# Interface changes in a minibinder against a bacterial glutaredoxin domain

A loop leucine, flanked by a glutamine and a glycine, marked the site examined on a glutaredoxin domain-containing protein from an Actinomycetes bacterium. The starting design, a helical minibinder of 82 residues, met it with its first and third helices.

Target sequence: MNVEIFTTPTCPYCAMVKELLDKASISYVEYNVAVDEESRQRMVQVSGQLGVPVTVFEGNIIVGFDKVAIEDAIAKKKAA

Starting binder sequence: GPNSRSAARRREIEELFDALLSELGPIRQEMKEDNPDVGRLRRTVRRMLREVRRLLREGPNEELETAVDILERYLKKLDALS

Structure prediction before any mutation:
């Protein structure tokens, strides 16, 4: 099951989330919402947010760089 | 002419969304800190909202209407942090 992350190319907090996912060896699909209007609209629809990053763990939506929430979601994914 | 006006408006909308996408994340992160500068954050969000509303006066746009709703929610959250 793929983790999804909505980003822009120049987003520092997006890079920080990807680093946490990379360190945990979590595979993810990245959507560049700066150029992909459909992904931008989907991000807003699922999260109610326009600010990146938005990370989706099988319906668990984490807005922004929330290290505790992301690490908790990572741990839950690995235990499954 | 009208073509030139429409292209300018489209560019302004694109630039506004670029700013919203890049800046709302950091604003949200600061709101989570122990002692955020609520006054400065509120002024920034109000400036963004003013720009969205200006573009909406020039014509309807569903994404801009959604942006208004989102920015108003940010202002409510900032007011709660007072």
């Amino acid at each position: 099951m793929n983790v999804e992350i909505f980003t822009t190319p120049t987003c520092p907090y997006c890079a920080m989330v990807k680093e946490l996912l990379d360190k945990a060896s979590i595979s993810y699909v990245e959507y560049n919402v700066a150029v992909d209007e459909e992904s931008r609209q989907r991000m807003v629809q699922v999260s109610g947010q326009l600010g990146v990053p938005v990370t989706v763990f099988e319906g668990n939506i984490i807005v922004g760089f929330d290290k505790v929430a992301i690490e908790d979601a990572i741990a839950k994914k690995k235990a499954a | 002419g009208p073509n030139s006006r429409s292209a300018a408006r489209r560019r302004e909308i694109e630039e506004l969304f670029d700013a919203l996408l890049s800046e709302l994340g950091p604003i949200r992160q600061e709101m989570k800190e122990d002692n955020p500068d609520v006054g400065r954050l509120r002024r920034t969000v109000r400036r963004m909202l003013r720009e969205v509303r200006r573009l909406l006066r020039e014509g309807p746009n569903e994404e801009l209407e959604t942006a208004v709703d989102i920015l108003e929610r940010y202002l409510k959250k900032l007011d709660a942090l007072s």

All structures were computed, and the effect of each change was predicted rather than measured. Each mutant was built on and compared with the best design so far, called the parent sequence. Target residues are labelled as such, and all others belong to the binder.

## Contacts around target L50 and R40

The first mutant combined F17L and Q29N in helix 1. F17 had rested on target L50, while Q29 lay against target Y13 and F65 and hydrogen-bonded to the latter's backbone. Against the parent sequence, the pair was predicted to leave a far poorer binder. No reliable binding arrangement emerged. Both side chains became shorter and may have lost reach, but their effects could not be separated.

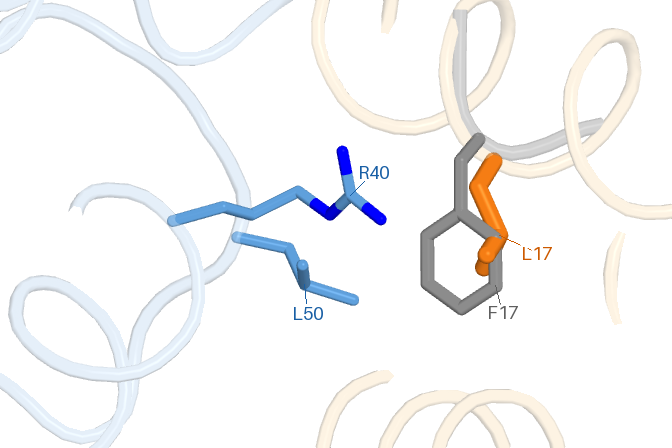
F17L near target R40 and L50, overlaid on the parent pose, with the old side chain gray, the new one orange and target residues blue. Each close-up shows one of several predicted models, with close polar atoms joined by dashes; the text follows the consensus of the predictions, so the two can differ.

R5K, E63D and K76R each preserved charge. Of the original residues, only E63 in helix 3 had steadily engaged the target, forming a salt bridge with target R40 close to the like charge of target E37. This form performed far worse than the parent sequence in the prediction and had no dependable placement. A shorter acid might have strained the salt bridge, although the other changes could have contributed.

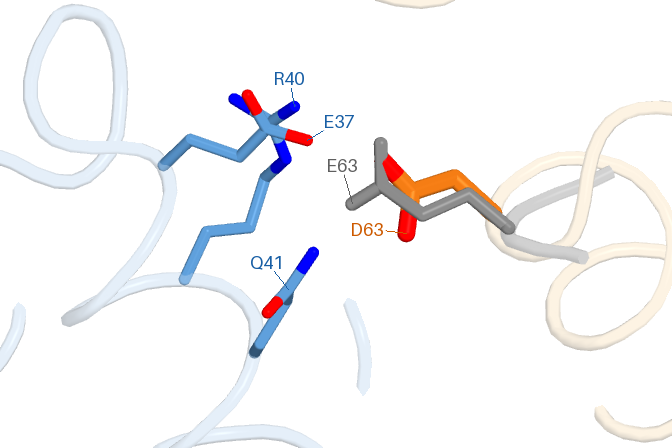
E63D near target E37, R40 and Q41, overlaid on the parent pose.

F17L was next paired with G25L. F17 had contacted target L50, and G25 had grazed target G51 and V52. Computed target engagement fell sharply relative to the parent sequence, and the binder's position became uncertain. A leucine may not have fitted where glycine approached the target loop, though G25L was not tested alone.

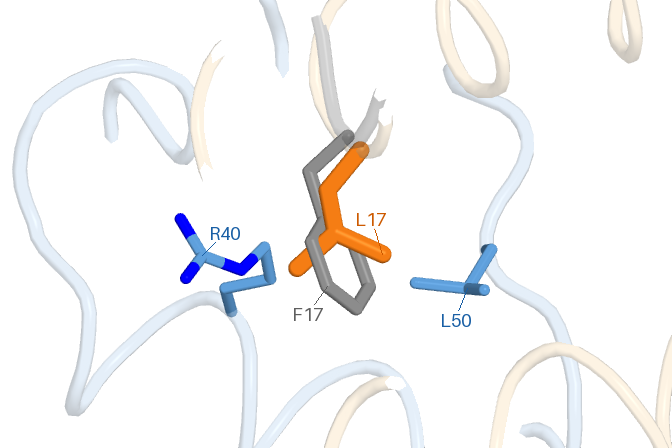
F17L beside target R40 and L50, superimposed on the parent pose.

F17W enlarged the ring lying on target L50, and R73I replaced an arginine hydrogen-bonded to the backbone of target G48. Predicted binding trailed that of the parent sequence by a wide margin, with no well-defined complex. An isoleucine side chain cannot donate that bond, and tryptophan may have been too bulky, so either change could have been responsible.

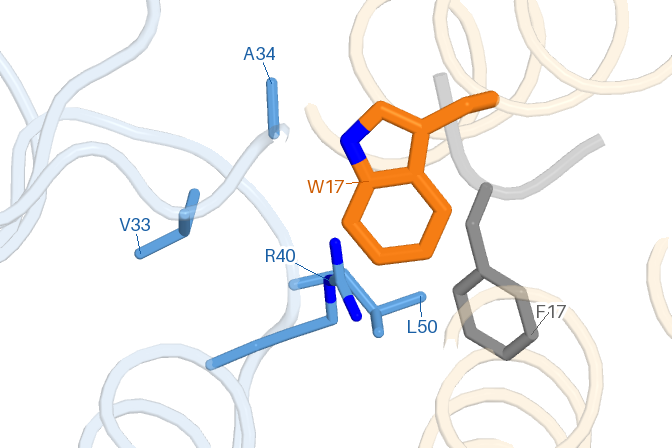
F17W with target V33, A34, R40 and L50.

F17Y and L24H altered the same phenylalanine and a leucine that had brushed target L50 and G51. Together they were predicted to make a much weaker binder than the parent sequence. The mutant found no settled position, possibly because both changes brought polar groups toward the nonpolar side chain of target L50.

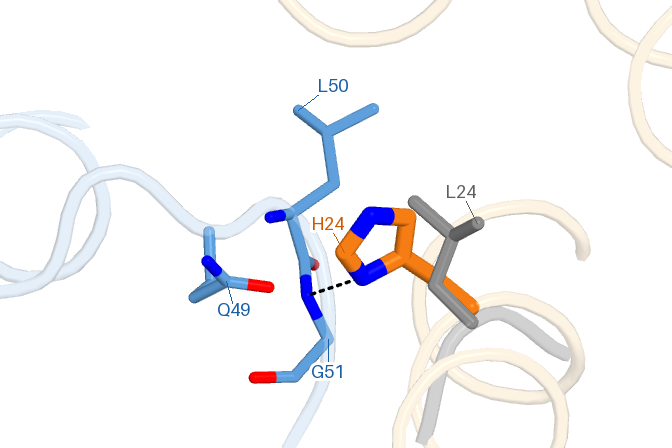
L24H with target Q49, L50 and G51.

## Helix 1 and the surface around target V52

L21H was combined with L24V. L21 had nestled among target T8, V33, R40 and L50, its backbone hydrogen-bonded to that of target V52, while L24 lightly touched target L50 and G51. The modelled form performed far worse than the parent sequence and could not be placed reliably. A rigid, polar histidine may have suited this enclosed spot poorly, and valine is also less favorable than leucine in a helix.

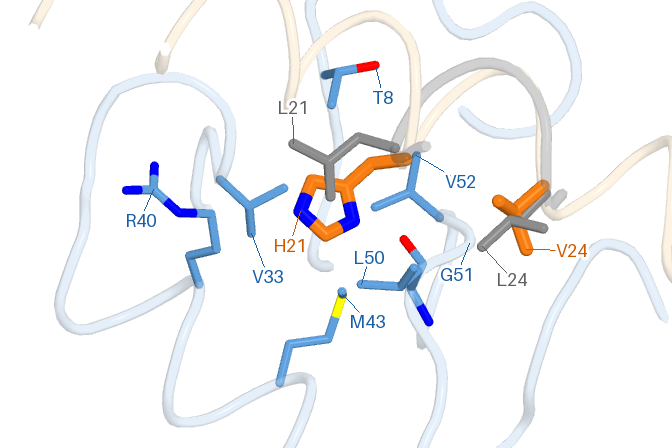
L21H and L24V with target T8, V33, R40, M43, L50, G51 and V52.

Another mutant carried D18V, L21A and S22D. D18 had only skimmed target A34, L21 had occupied the spot beside target V52, and S22 had lacked a steady partner. Predicted engagement improved, and this mutant became the parent sequence.

V18 now packed against target A34, A21 kept the backbone bond to target V52, and D22 contacted and hydrogen-bonded to target T8. L24 settled onto target L50, while I70 lost its packing on target Q49. The small alanine may have let the helix seat differently, with valine matching a nonpolar neighbor and aspartate a hydroxyl, but no single change could be credited.

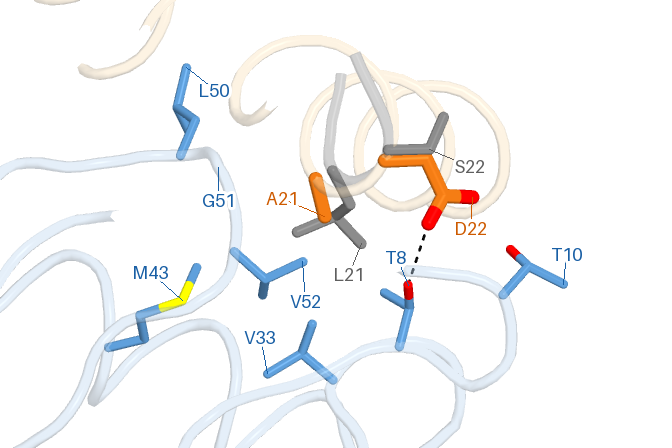
L21A and S22D with target T8, T10, V33, M43, L50, G51 and V52.

On this background, F17Y was paired with L20V. Both original residues had lain against target L50, and F17 also against target R40. Predicted binding fell far behind that of the parent sequence, and no trustworthy complex formed. Tyrosine had again accompanied a loss, suggesting that its hydroxyl was unwelcome, although the shorter, branched valine could also have loosened the packing.

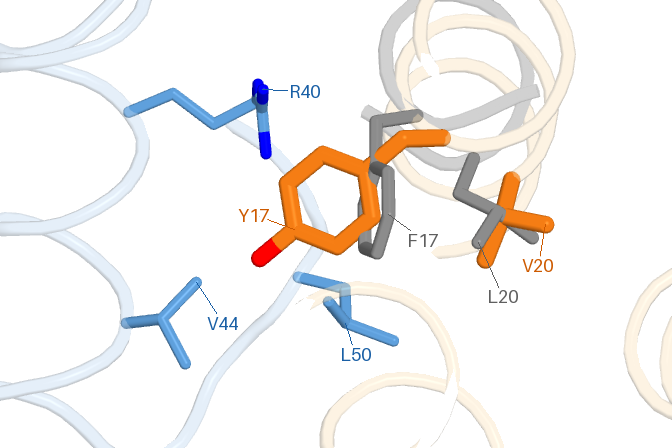
F17Y and L20V near target R40, V44 and L50, overlaid on the parent pose.

F17L and R28S replaced the ring on target R40 and L50 and an arginine resting on target V63. Against the parent sequence, they were predicted to give a better binder, and both were carried forward. L17 retained packing on target R40, S28 made no steady contact, and K32 gained a hydrogen bond to the backbone of target V63. These contacts did not clearly explain the gain. F17L had appeared in two much poorer mutants, so its effect probably depended on the surrounding sequence, or its earlier partners had caused those losses.

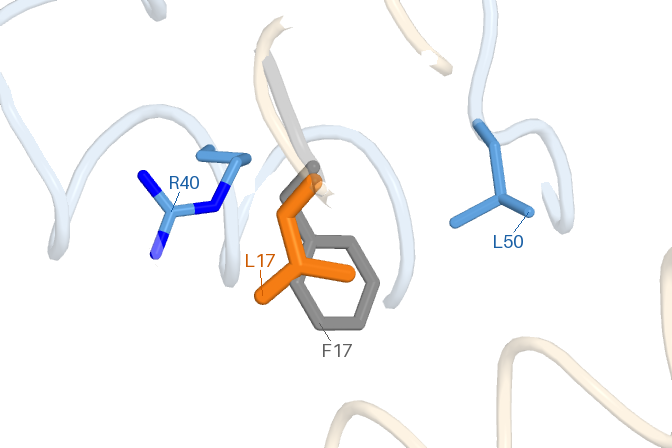
F17L with target R40 and L50.

## The acidic contacts and helix 3

D22H, E63D and K77E were introduced together. D22 had hydrogen-bonded to target T8, E63 had engaged target R40 and Q41, and K77 had grazed target Q49. This form was computed to perform far worse than the parent sequence. H22 only brushed target T8, T10, C11 and V52, and E77 had no stable contact. D63 kept the salt bridge to target R40 and the hydrogen bond to target Q41, but no longer packed on the latter. The lost bond to target T8 and looser helix 3 contacts were both plausible causes.

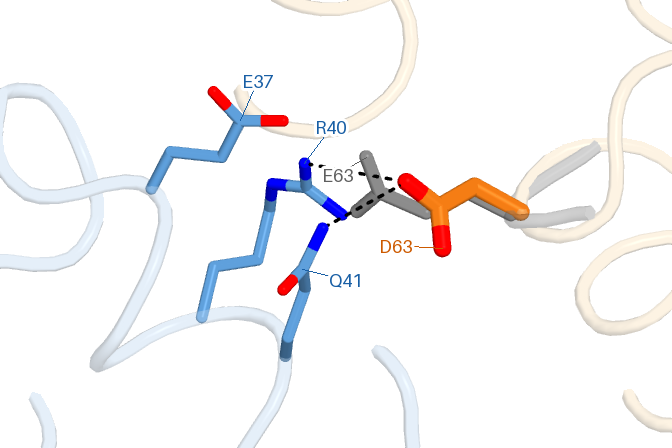
E63D with target E37, R40 and Q41.

D22N and E63L neutralized the acid bonded to target T8 and the acid bonded to target R40 and Q41. Modelled engagement was reduced relative to the parent sequence. N22 preserved the bond to target T8, whereas L63 traded its polar contacts for packing on target V44. L17 also lost its hold on target R40, as did L71 on target L50. The polar contacts of E63 thus seemed worth more than a hydrophobic replacement, although the charge at position 22 may also have mattered.

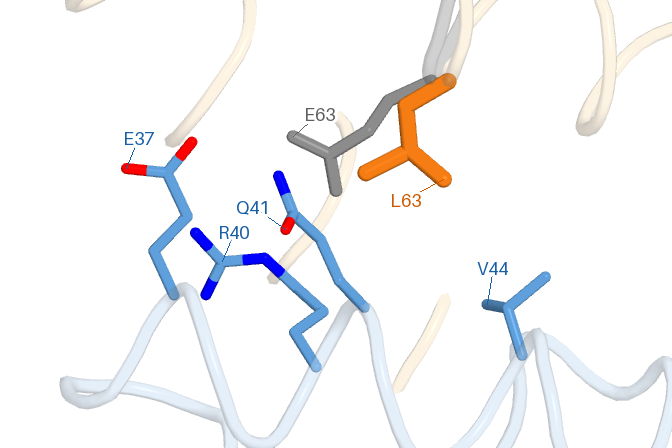
E63L with target E37, R40, Q41 and V44.

I70F and R73T changed an isoleucine seated on target G48 and L50 and an arginine by then in marginal contact with target G48. Predicted binding lagged far behind that of the parent sequence. F70 lay on target Q49 and L50, T73 had no steady partner, and D22 gained a hydrogen bond to target T10. However, A67 and L71 lost their packing on target L50, and Y74 its bond to target Q49. The larger ring may have propped helix 3 away from the loop.

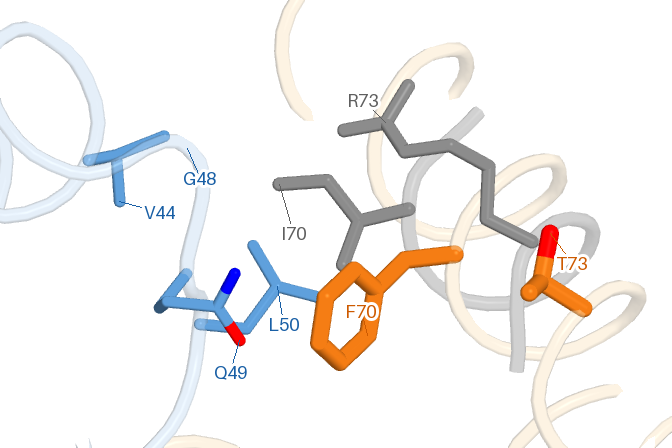
I70F and R73T with target V44, G48, Q49 and L50.

## Helix 1 from target R40 to target F65

L17Q and A21F replaced the leucine on target R40 and the alanine whose backbone bonded to target V52. They were predicted to leave a much poorer binder than the parent sequence, with no reliable docking. Phenylalanine may have crowded the close approach of the two backbones, while glutamine made a nonpolar contact more polar.

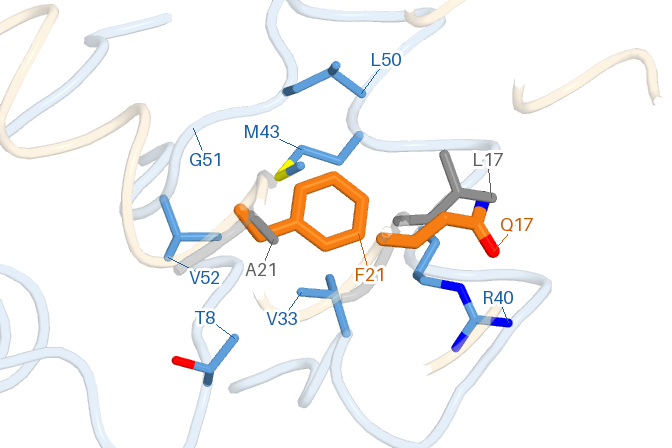
A21F and L17Q with target T8, V33, R40, M43, L50, G51 and V52.

V18D and L20D put acids where V18 had packed against target A34 and L20 had skimmed target L50 and G51. In the prediction, this form fared far worse than the parent sequence, and its placement was unresolved. Aspartate at position 18 had been compatible with the starting complex, so the cost may have come from a charge near target L50 or from clustering acids close to D22.

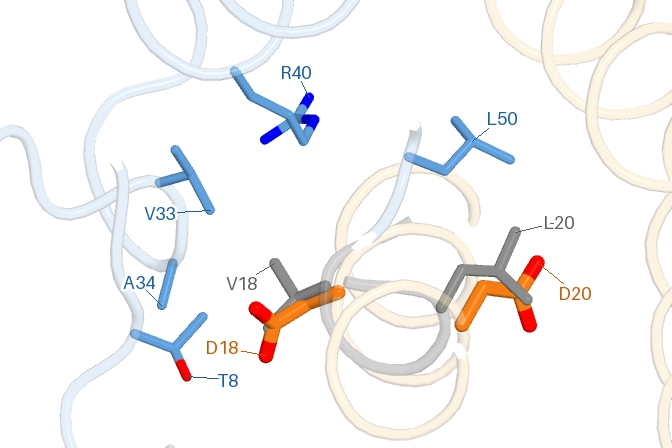
V18D and L20D near target T8, V33, A34, R40 and L50, overlaid on the parent pose.

Q29M was combined with R73T. Q29 had lain against target Y13 and F65 and bonded to the latter's backbone, while R73 grazed target G48. Predicted engagement was comparable to that of the parent sequence, which was retained. M29 packed on target Y13, G64 and F65, perhaps offsetting the missing hydrogen bond, and T73 made no lasting contact. The tolerance of R73T here pointed to I70F as the likelier cause of that earlier pair's loss.

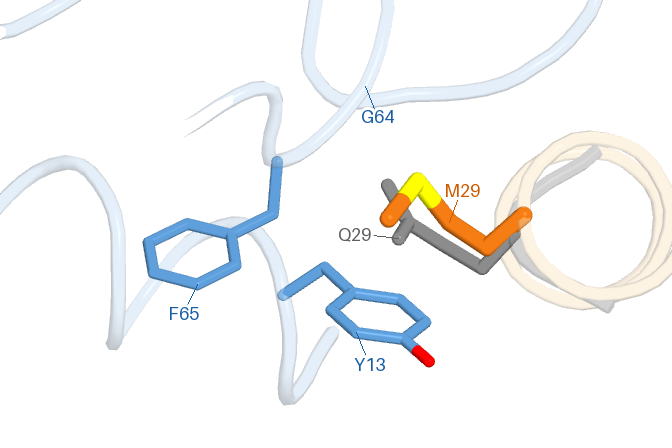
Q29M with target Y13, G64 and F65.

## The two sides of the target Q49 to G51 loop

A67Y and Y74D altered the alanine against target L50 and the tyrosine hydrogen-bonded to target Q49. Computed binding fell far short of that of the parent sequence, and no clear arrangement emerged. Tyrosine probably needed more room than position 67 offered, and aspartate may have been too short to reach target Q49.

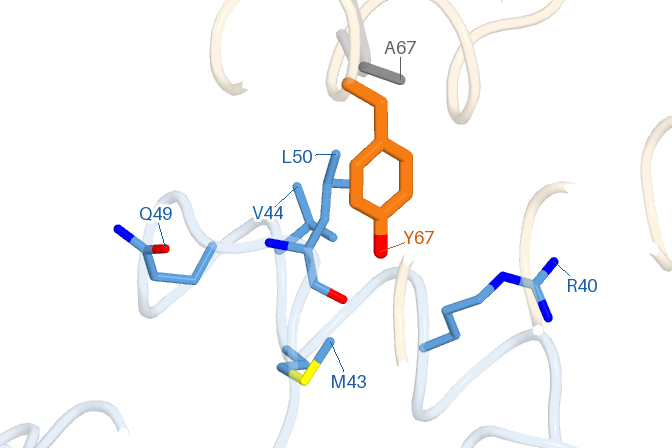
A67Y near target R40, M43, V44, Q49 and L50, overlaid on the parent pose.

L20M and L24M exchanged two leucines, the first lightly touching target L50 and G51 and the second packed on target L50. Against the parent sequence, they were predicted to yield a better binder, and both were kept. Each methionine made the same contacts as its predecessor, which left the gain unexplained. Flexible, unbranched side chains may have fitted the loop more closely.

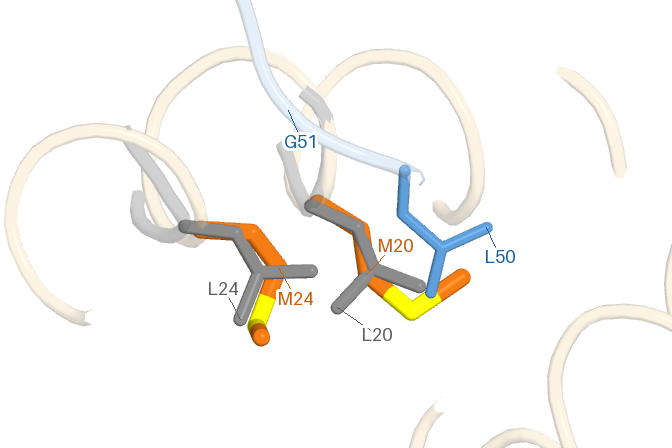
L24M and L20M with target L50 and G51.

A21L and M24I changed the alanine bonded to the backbone of target V52 and the methionine on target L50. This form was predicted to perform far worse than the parent sequence. L21 kept the backbone bond and added packing on target T8, V33 and R40, I24 lay on target L50 and G51, and I70 regained target Q49. The broader contact did not account for the loss. Bulk at position 21 or branching near the backbone at position 24 may have disturbed the seating of helix 1.

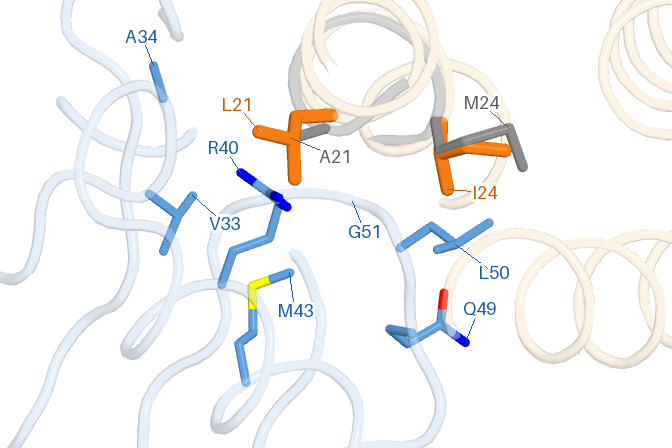
A21L and M24I with target V33, A34, R40, M43, Q49, L50 and G51.

## The whole interface

The best design carried F17L, D18V, L20M, L21A, S22D, L24M and R28S, all in helix 1. It was predicted to bind far better than the starting design, and its interface was modelled with confidence.

Final binder sequence: GPNSRSAARRREIEELLVAMADEMGPISQEMKEDNPDVGRLRRTVRRMLREVRRLLREGPNEELETAVDILERYLKKLDALS

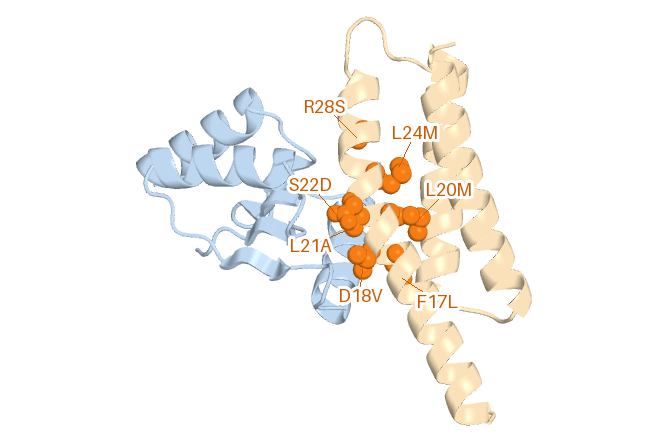
The final complex, with the target pale blue, the binder pale orange and side chains that differ from the start as orange spheres.

The predictions favored a nonpolar surround for target L50, supplied by M24, A67, I70 and L71, with M20 at its edge. Along helix 1, they favored a small residue at position 21 bonded through its backbone to target V52, a hydrogen-bonding partner for target T8 at position 22, and modest aliphatic side chains at positions 17 and 18 against target R40 and A34. P26 and Q29 covered target Y13, with Q29 also reaching target F65, where methionine appeared tolerable. On helix 3, the preferred polar contacts were glutamate at position 63 for target R40 and Q41, and tyrosine at position 74 for target Q49.

Because every mutant carried several changes, these preferences remained inferences from combinations. The predictions disfavored combinations that put rings at positions 21, 67 or 70, enlarged position 17 beyond phenylalanine, brought polar groups against target L50, or shortened or removed the acid at position 63.